The target was a DUF2059 domain-containing protein.

Target sequence: MTGHVRGSRGTWQTCLALLACLSLDAMQPASAEEADDMALALVEQRNLGEGLAWLGYQVASRTATFAGIVQAVGKTEAQELVQKELQRLKPEYQAQWDRNLAAAYAHSFTAEELRSLNQGADSPSLGNRFRARNTQVSTDMKARSSELLGQFVSRALGNAEAALQH

Starting binder: MRFRGKSIEEVVEDLIDELLWNQGFYLIFREFGDDEEVIERAIRRFLRERGLLEEVEERFDLDEVYREIYRRLREYEEA

Structure prediction before any mutation:
Amino acid sequence: MTGHVRGSRGTWQTCLALLACLSLDAMQPASAEEADDMALALVEQRNLGEGLAWLGYQVASRTATFAGIVQAVGKTEAQELVQKELQRLKPEYQAQWDRNLAAAYAHSFTAEELRSLNQGADSPSLGNRFRARNTQVSTDMKARSSELLGQFVSRALGNAEAALQH
Amino acid sequence: MRFRGKSIEEVVEDLIDELLWNQGFYLIFREFGDDEEVIERAIRRFLRERGLLEEVEERFDLDEVYREIYRRLREYEEA
Repeated sequence: MTGHVRGSRGTWQTCLALLACLSLDAMQPASAEEADDMALALVEQRNLGEGLAWLGYQVASRTATFAGIVQAVGKTEAQELVQKELQRLKPEYQAQWDRNLAAAYAHSFTAEELRSLNQGADSPSLGNRFRARNTQVSTDMKARSSELLGQFVSRALGNAEAALQH
Repeated sequence: MRFRGKSIEEVVEDLIDELLWNQGFYLIFREFGDDEEVIERAIRRFLRERGLLEEVEERFDLDEVYREIYRRLREYEEA
């Protein structure tokens, strides 16, 4: 039986709630904007959006359209043609891809954590925390970027098909 | 050279860190990670695009490097 006195805690809890409300309201807009800025800087500084064309190829190669190109010209030529189109189109999609990735990092990390990463912090503790959240970031990134990736891939496949028709 | 004086274990650890930072690669690993050949080709492309493939190939057995990276990436997902 935990019959100890509890009455004195209620007064402090009320005061803490008021301070928490004021602090929360005053800081959130600035913290969110700072996290966005720090995340974009991090993505750009470390080139975190690299690999877009390779991911696009893996998705493209599993489509019925790609299978049709393979049937027309063989696997090697189909791979080269589609990869060429993905590389040619990549500059049109990279900026939005990077912004989506920055948004995913800003969602999963605080501005303070992102600032530390931008300043070159590489302590084992920070690196482990980054890895622990990487699955969350990638899930968020997939949701943010599925339409963009689909447009990128679909356009590359369409261009590759058009090239076959001369 | 990027990996001067490093053991195969140190090189593998460094490459895993860079691969996990690369969201294009990490998404491929999440979606197709059961296919070791896809992952090995993705690692090879990563090395080629960064100009590291020749250095790693000259100093280490590439198949051993790929196998170690793949094994550790699988362990990363299980943690």

Every structure and every effect on binding described here was computed, not measured.

The first design swapped binder residue L27 for isoleucine, and the predicted verdict on L27I was neutral. From the binder's second helix, leucine had rested against the target's L55, W97 and S138. Isoleucine kept only L55, and binder W21 lost its contact with target R46. The site seemed to tolerate either hydrophobic shape, and the starting sequence remained the working design.

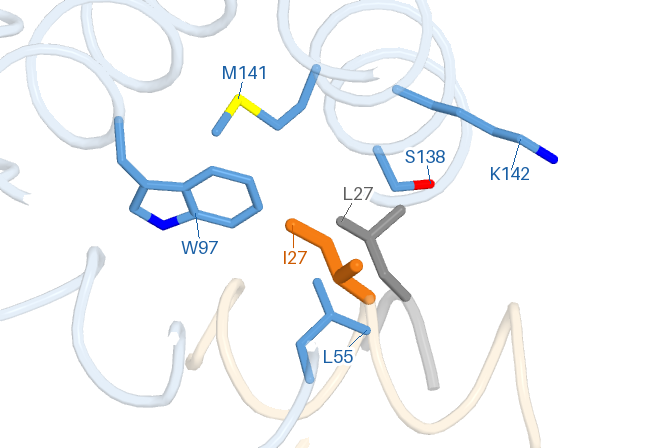
L27I, with the old side chain in gray, the new one in orange and target residues L55, W97, S138, M141 and K142 in blue. Throughout, dashed lines are the polar contacts of just the one model drawn; a bond that most other predictions lack is treated as absent in the text.

Together, Q23M and R45Y produced much tighter predicted binding. Q23 had touched target L101 and V137, with hydrogen bonds to N134 and, backbone to backbone, L48. Methionine gave up those bonds and lay against L101, V137 and S138, a largely nonpolar patch. In the third helix, Y45 kept the arginine's contact with target W54 while adding packing and a hydrogen bond to target E50. Either swap could have driven the gain, and both entered the working design.

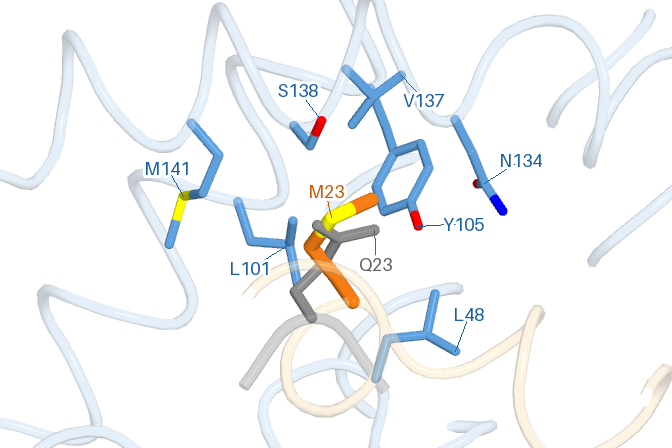
Q23M among target residues including L48, L101, N134, V137 and S138.

In silico, E31V sharply lowered affinity. The glutamate had formed a salt bridge with target K142, whereas the short, uncharged valine found no lasting partner. A new hydrogen bond from binder N22 to target E50 apparently could not make up for the missing charge pair, so E31 stayed.

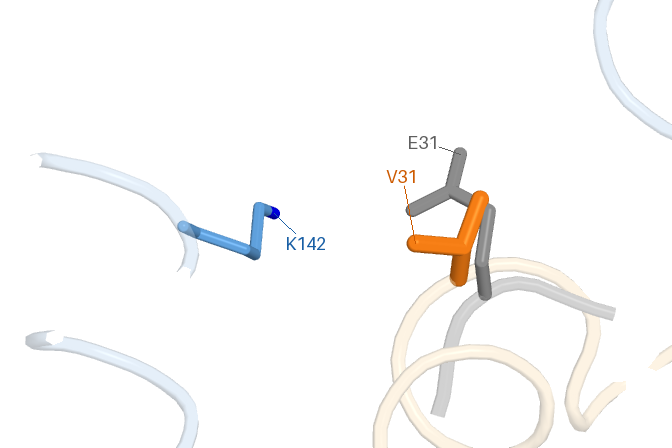
E31V beside target K142.

Against the working design, F32S was predicted to bind far worse. The phenylalanine ring had leaned on target Q58 and R62, and serine held on to neither. The binder also shifted, undoing contacts from its L20, W21 and Y26 to target R131, R46 and T135, respectively. The ring may have helped seat the whole binder.

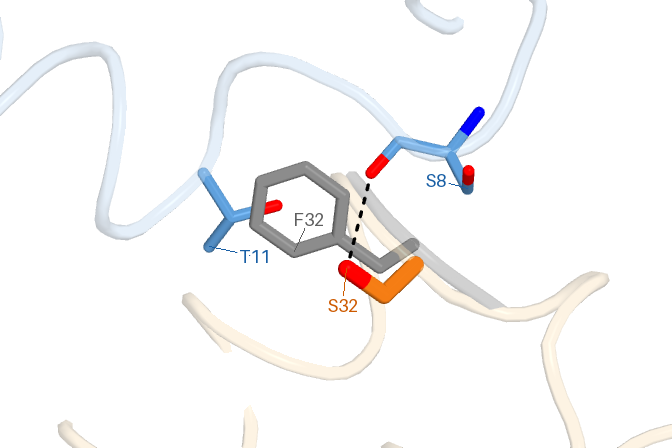
F32S, with the old binder laid onto the new pose and target S8 and T11 drawn.

With L20M and R30F, the complex was expected to form much less readily. Methionine preserved the backbone hydrogen bond from position 20 to target N134 but lost leucine's packing against R131. R30 had hydrogen-bonded to target S138, T139 and the backbone of T135, which a phenylalanine side chain cannot do. That loss was a plausible cause, though the two swaps were not separated here. Neither was kept.

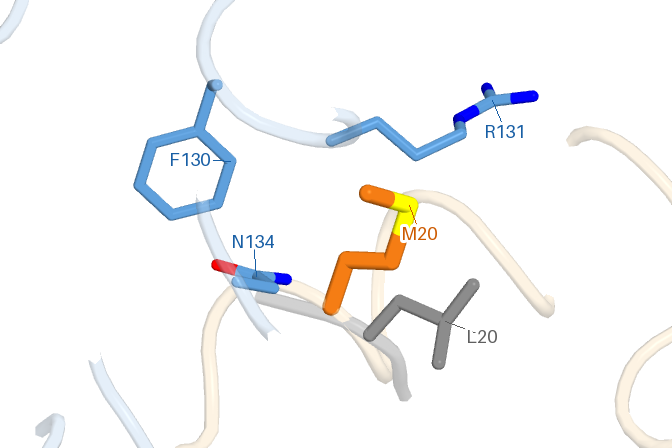
L20M with target F130, R131 and N134.

For F32E, the model returned severely impaired binding. Glutamate traded the ring's packing against target Q58 and R62 for a salt bridge to R62. Binder I28 and F46 picked up contacts with target Q58 and W54, respectively, while L20 lost its backbone bond to target N134. A complementary charge seemed a poor substitute for a broad aromatic surface.

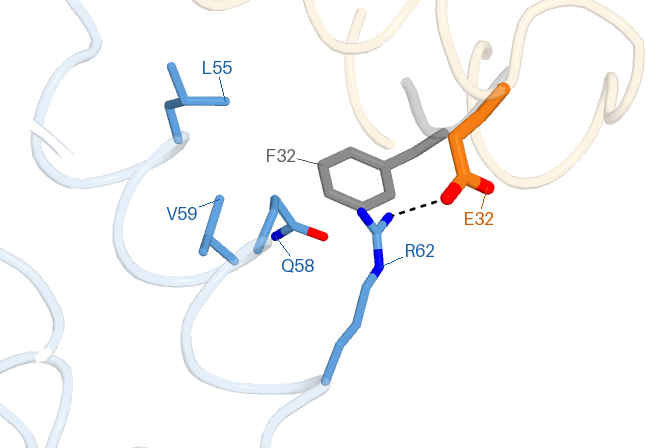
F32E with target L55, Q58, V59 and R62.

Next came R41L, and the computed verdict was destabilizing for binding. Arginine and leucine both lay against target W54, so the contacts did not explain the difference. The working design kept R41.

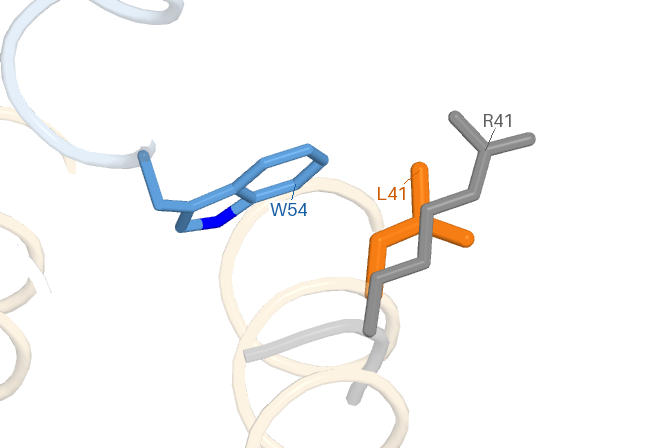
R41L beside target W54.

The R30I swap produced weaker predicted binding. Arginine's hydrogen bonds to target T135, S138 and T139 disappeared, and isoleucine only grazed target K142, which binder L27 now also touched. Made alone, this swap supported the idea that this polar stretch of the target suits a long hydrogen-bond donor better than a hydrophobic side chain.

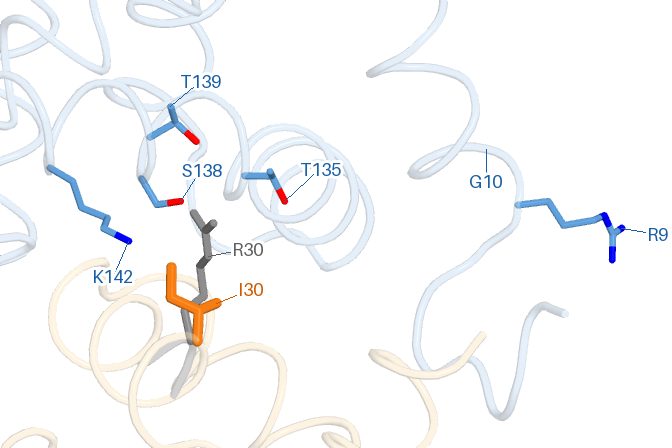
R30I with target residues including T135, S138, T139 and K142.

By calculation, N22F cut affinity substantially. The binder's loop asparagine had only brushed target N47, L48 and E50. Phenylalanine settled against E50, but the binder moved: L20 and Y26 lost contacts with target N134, and R30 lost its bond to the backbone of target T135. Despite fresh packing from binder W21 and Y76, fitting a ring into this loop appeared to cost more than it gained.

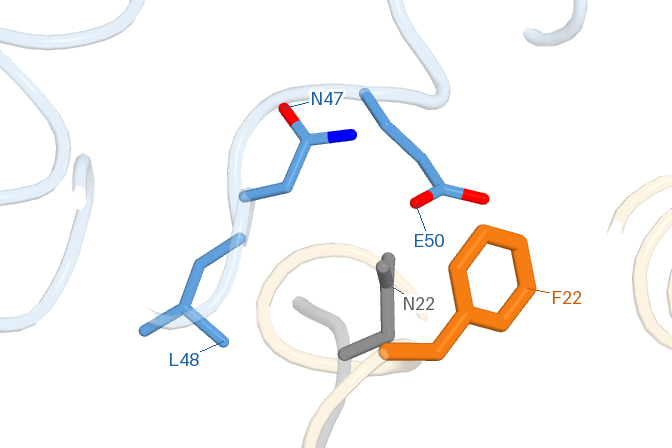
N22F with target N47, L48 and E50.

When F32T was compared with the working design, its modelled binding was far worse. Threonine scarcely reached target R62 and lost the ring's contact with Q58. Serine, glutamate and threonine had now all fallen well short, suggesting that this position needed a large, nonpolar side chain.

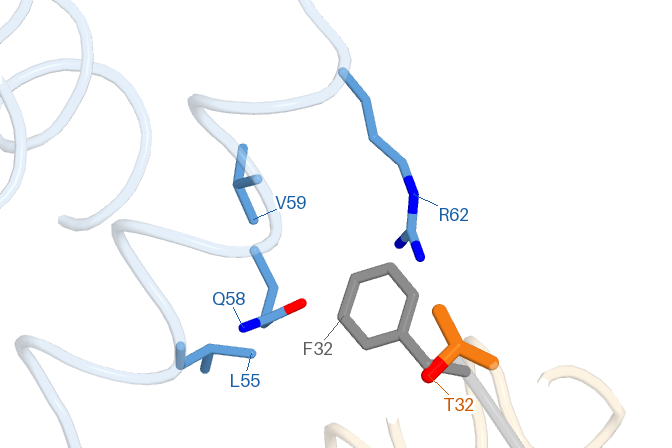
F32T with target L55, Q58, V59 and R62.

With R50F in the binder, the complex was predicted to form more readily. Neither side chain made a persistent target contact, but binder N22 gained a hydrogen bond to the backbone of target N47, and binder E49 came to rest against target E50. The benefit was probably indirect, perhaps through a small adjustment of the third helix. F50 joined the working design.

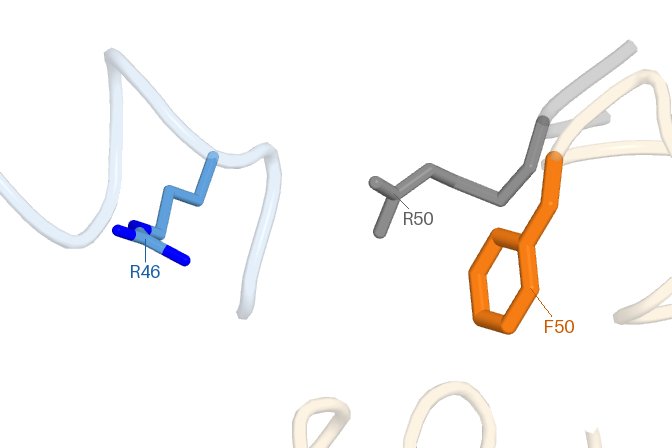
R50F with target R46.

The model's answer for W21D was improved binding. Tryptophan, in the first helix, had covered target R46, L117 and F130. Aspartate kept F130 and engaged target R131 through both packing and a salt bridge. Elsewhere, binder M23 reached target Y105, L27 reached target M141, and G24 formed a backbone-to-backbone hydrogen bond with target L48, although F46 left target G51. The charge pair and a closer fit nearby may both have helped. D21 was carried forward.

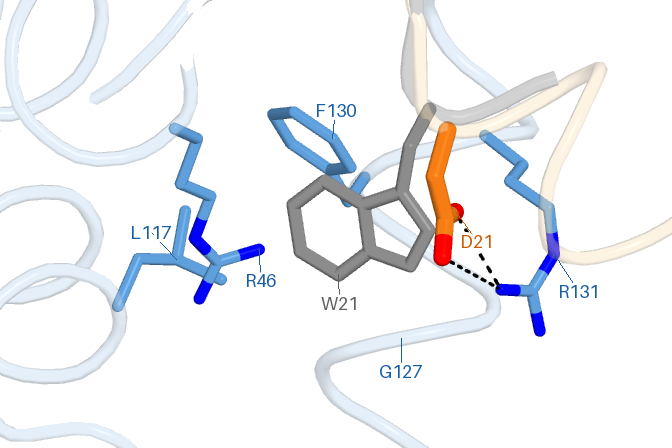
W21D with target R46, L117, G127, F130 and R131.

For R41P, the predicted verdict was a less stable complex. Proline pressed against target W54, which arginine by now only skimmed, and some other packing appeared. However, the newly acquired contacts with target Y105, L48 and M141 vanished. Proline lacks the backbone hydrogen that helices use for bonding, so it may have distorted the third helix.

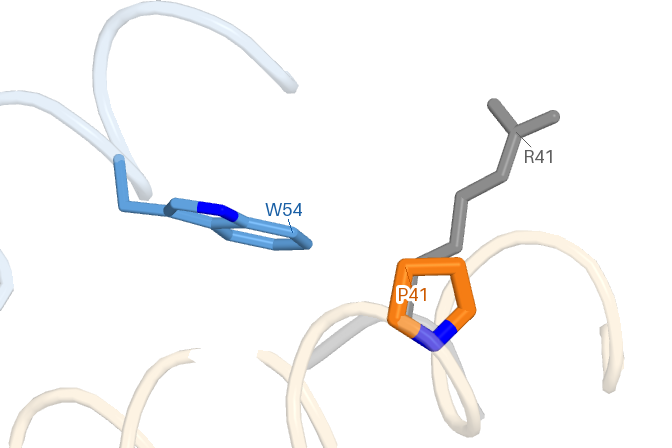
R41P beside target W54.

The L73I swap left computed binding essentially unaltered. Neither residue, in the binder's fifth helix, maintained contact with the target, and the working design kept its leucine.

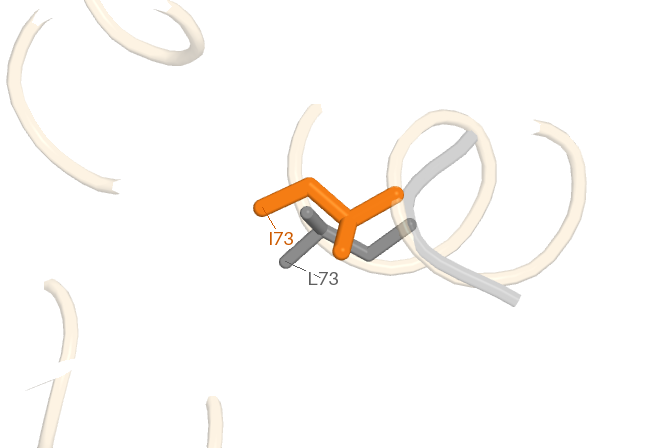
L73I, with no target residue close enough to be drawn.

In silico, I28M lowered affinity. Methionine retained isoleucine's packing against target W54 and L55 and added Q58, while binder R41 and F46 gained contacts too. Yet the links from binder M23, G24 and L27 to target Y105, L48 and M141 were again lost, hinting that this arrangement mattered more than extra packing around W54. I28 stayed.

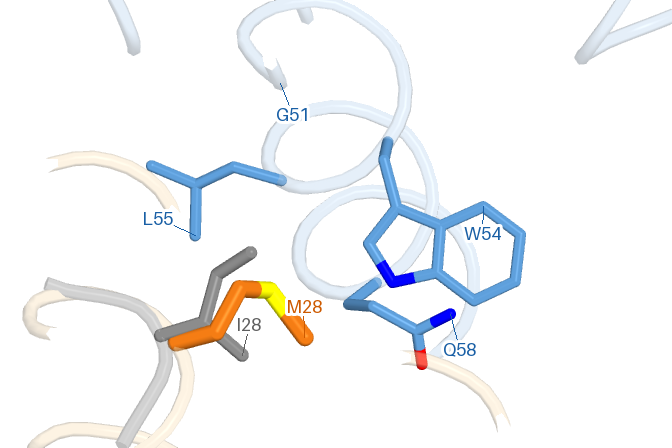
I28M with target G51, W54, L55 and Q58.

The best design overall carried Q23M, R45Y, R50F and W21D. It was predicted to bind far better than the start, with a confidently modelled interface.

Final binder: MRFRGKSIEEVVEDLIDELLDNMGFYLIFREFGDDEEVIERAIRYFLREFGLLEEVEERFDLDEVYREIYRRLREYEEA

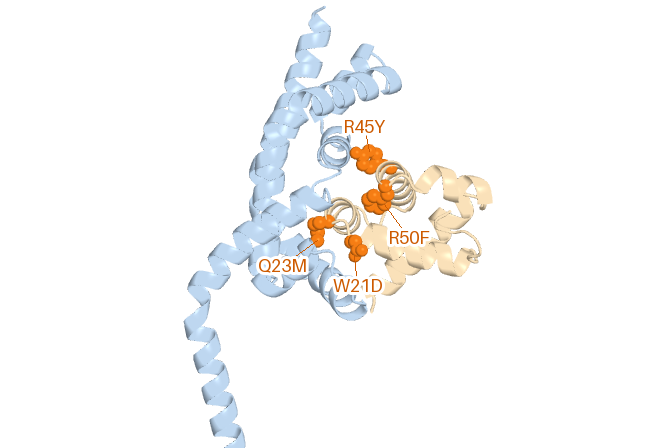
The final complex, with the target in pale blue, the binder in pale orange and side chains that differ from the start as orange spheres.

For this target, the predictions favored a hydrophobic center on the binder's second helix: M23 against target L101, Y105 and V137, leucine or isoleucine at 27, I28 against target W54 and L55, and an aromatic ring at 32 against target Q58 and R62. Y45 met target E50 and W54, though its value was never separated from that of M23.

Around that center, they favored matched polar partners: acidic side chains at binder positions 17 and 21 for target R131, glutamate at 31 for target K142, and arginine at 30 for target T135, S138 and T139. Phenylalanine at binder position 50 appeared to help indirectly. They disfavored hydrophobic replacements at 30 and 31, small or charged ones at 32, a bulky ring at 22, methionine at 28, and leucine or proline at 41.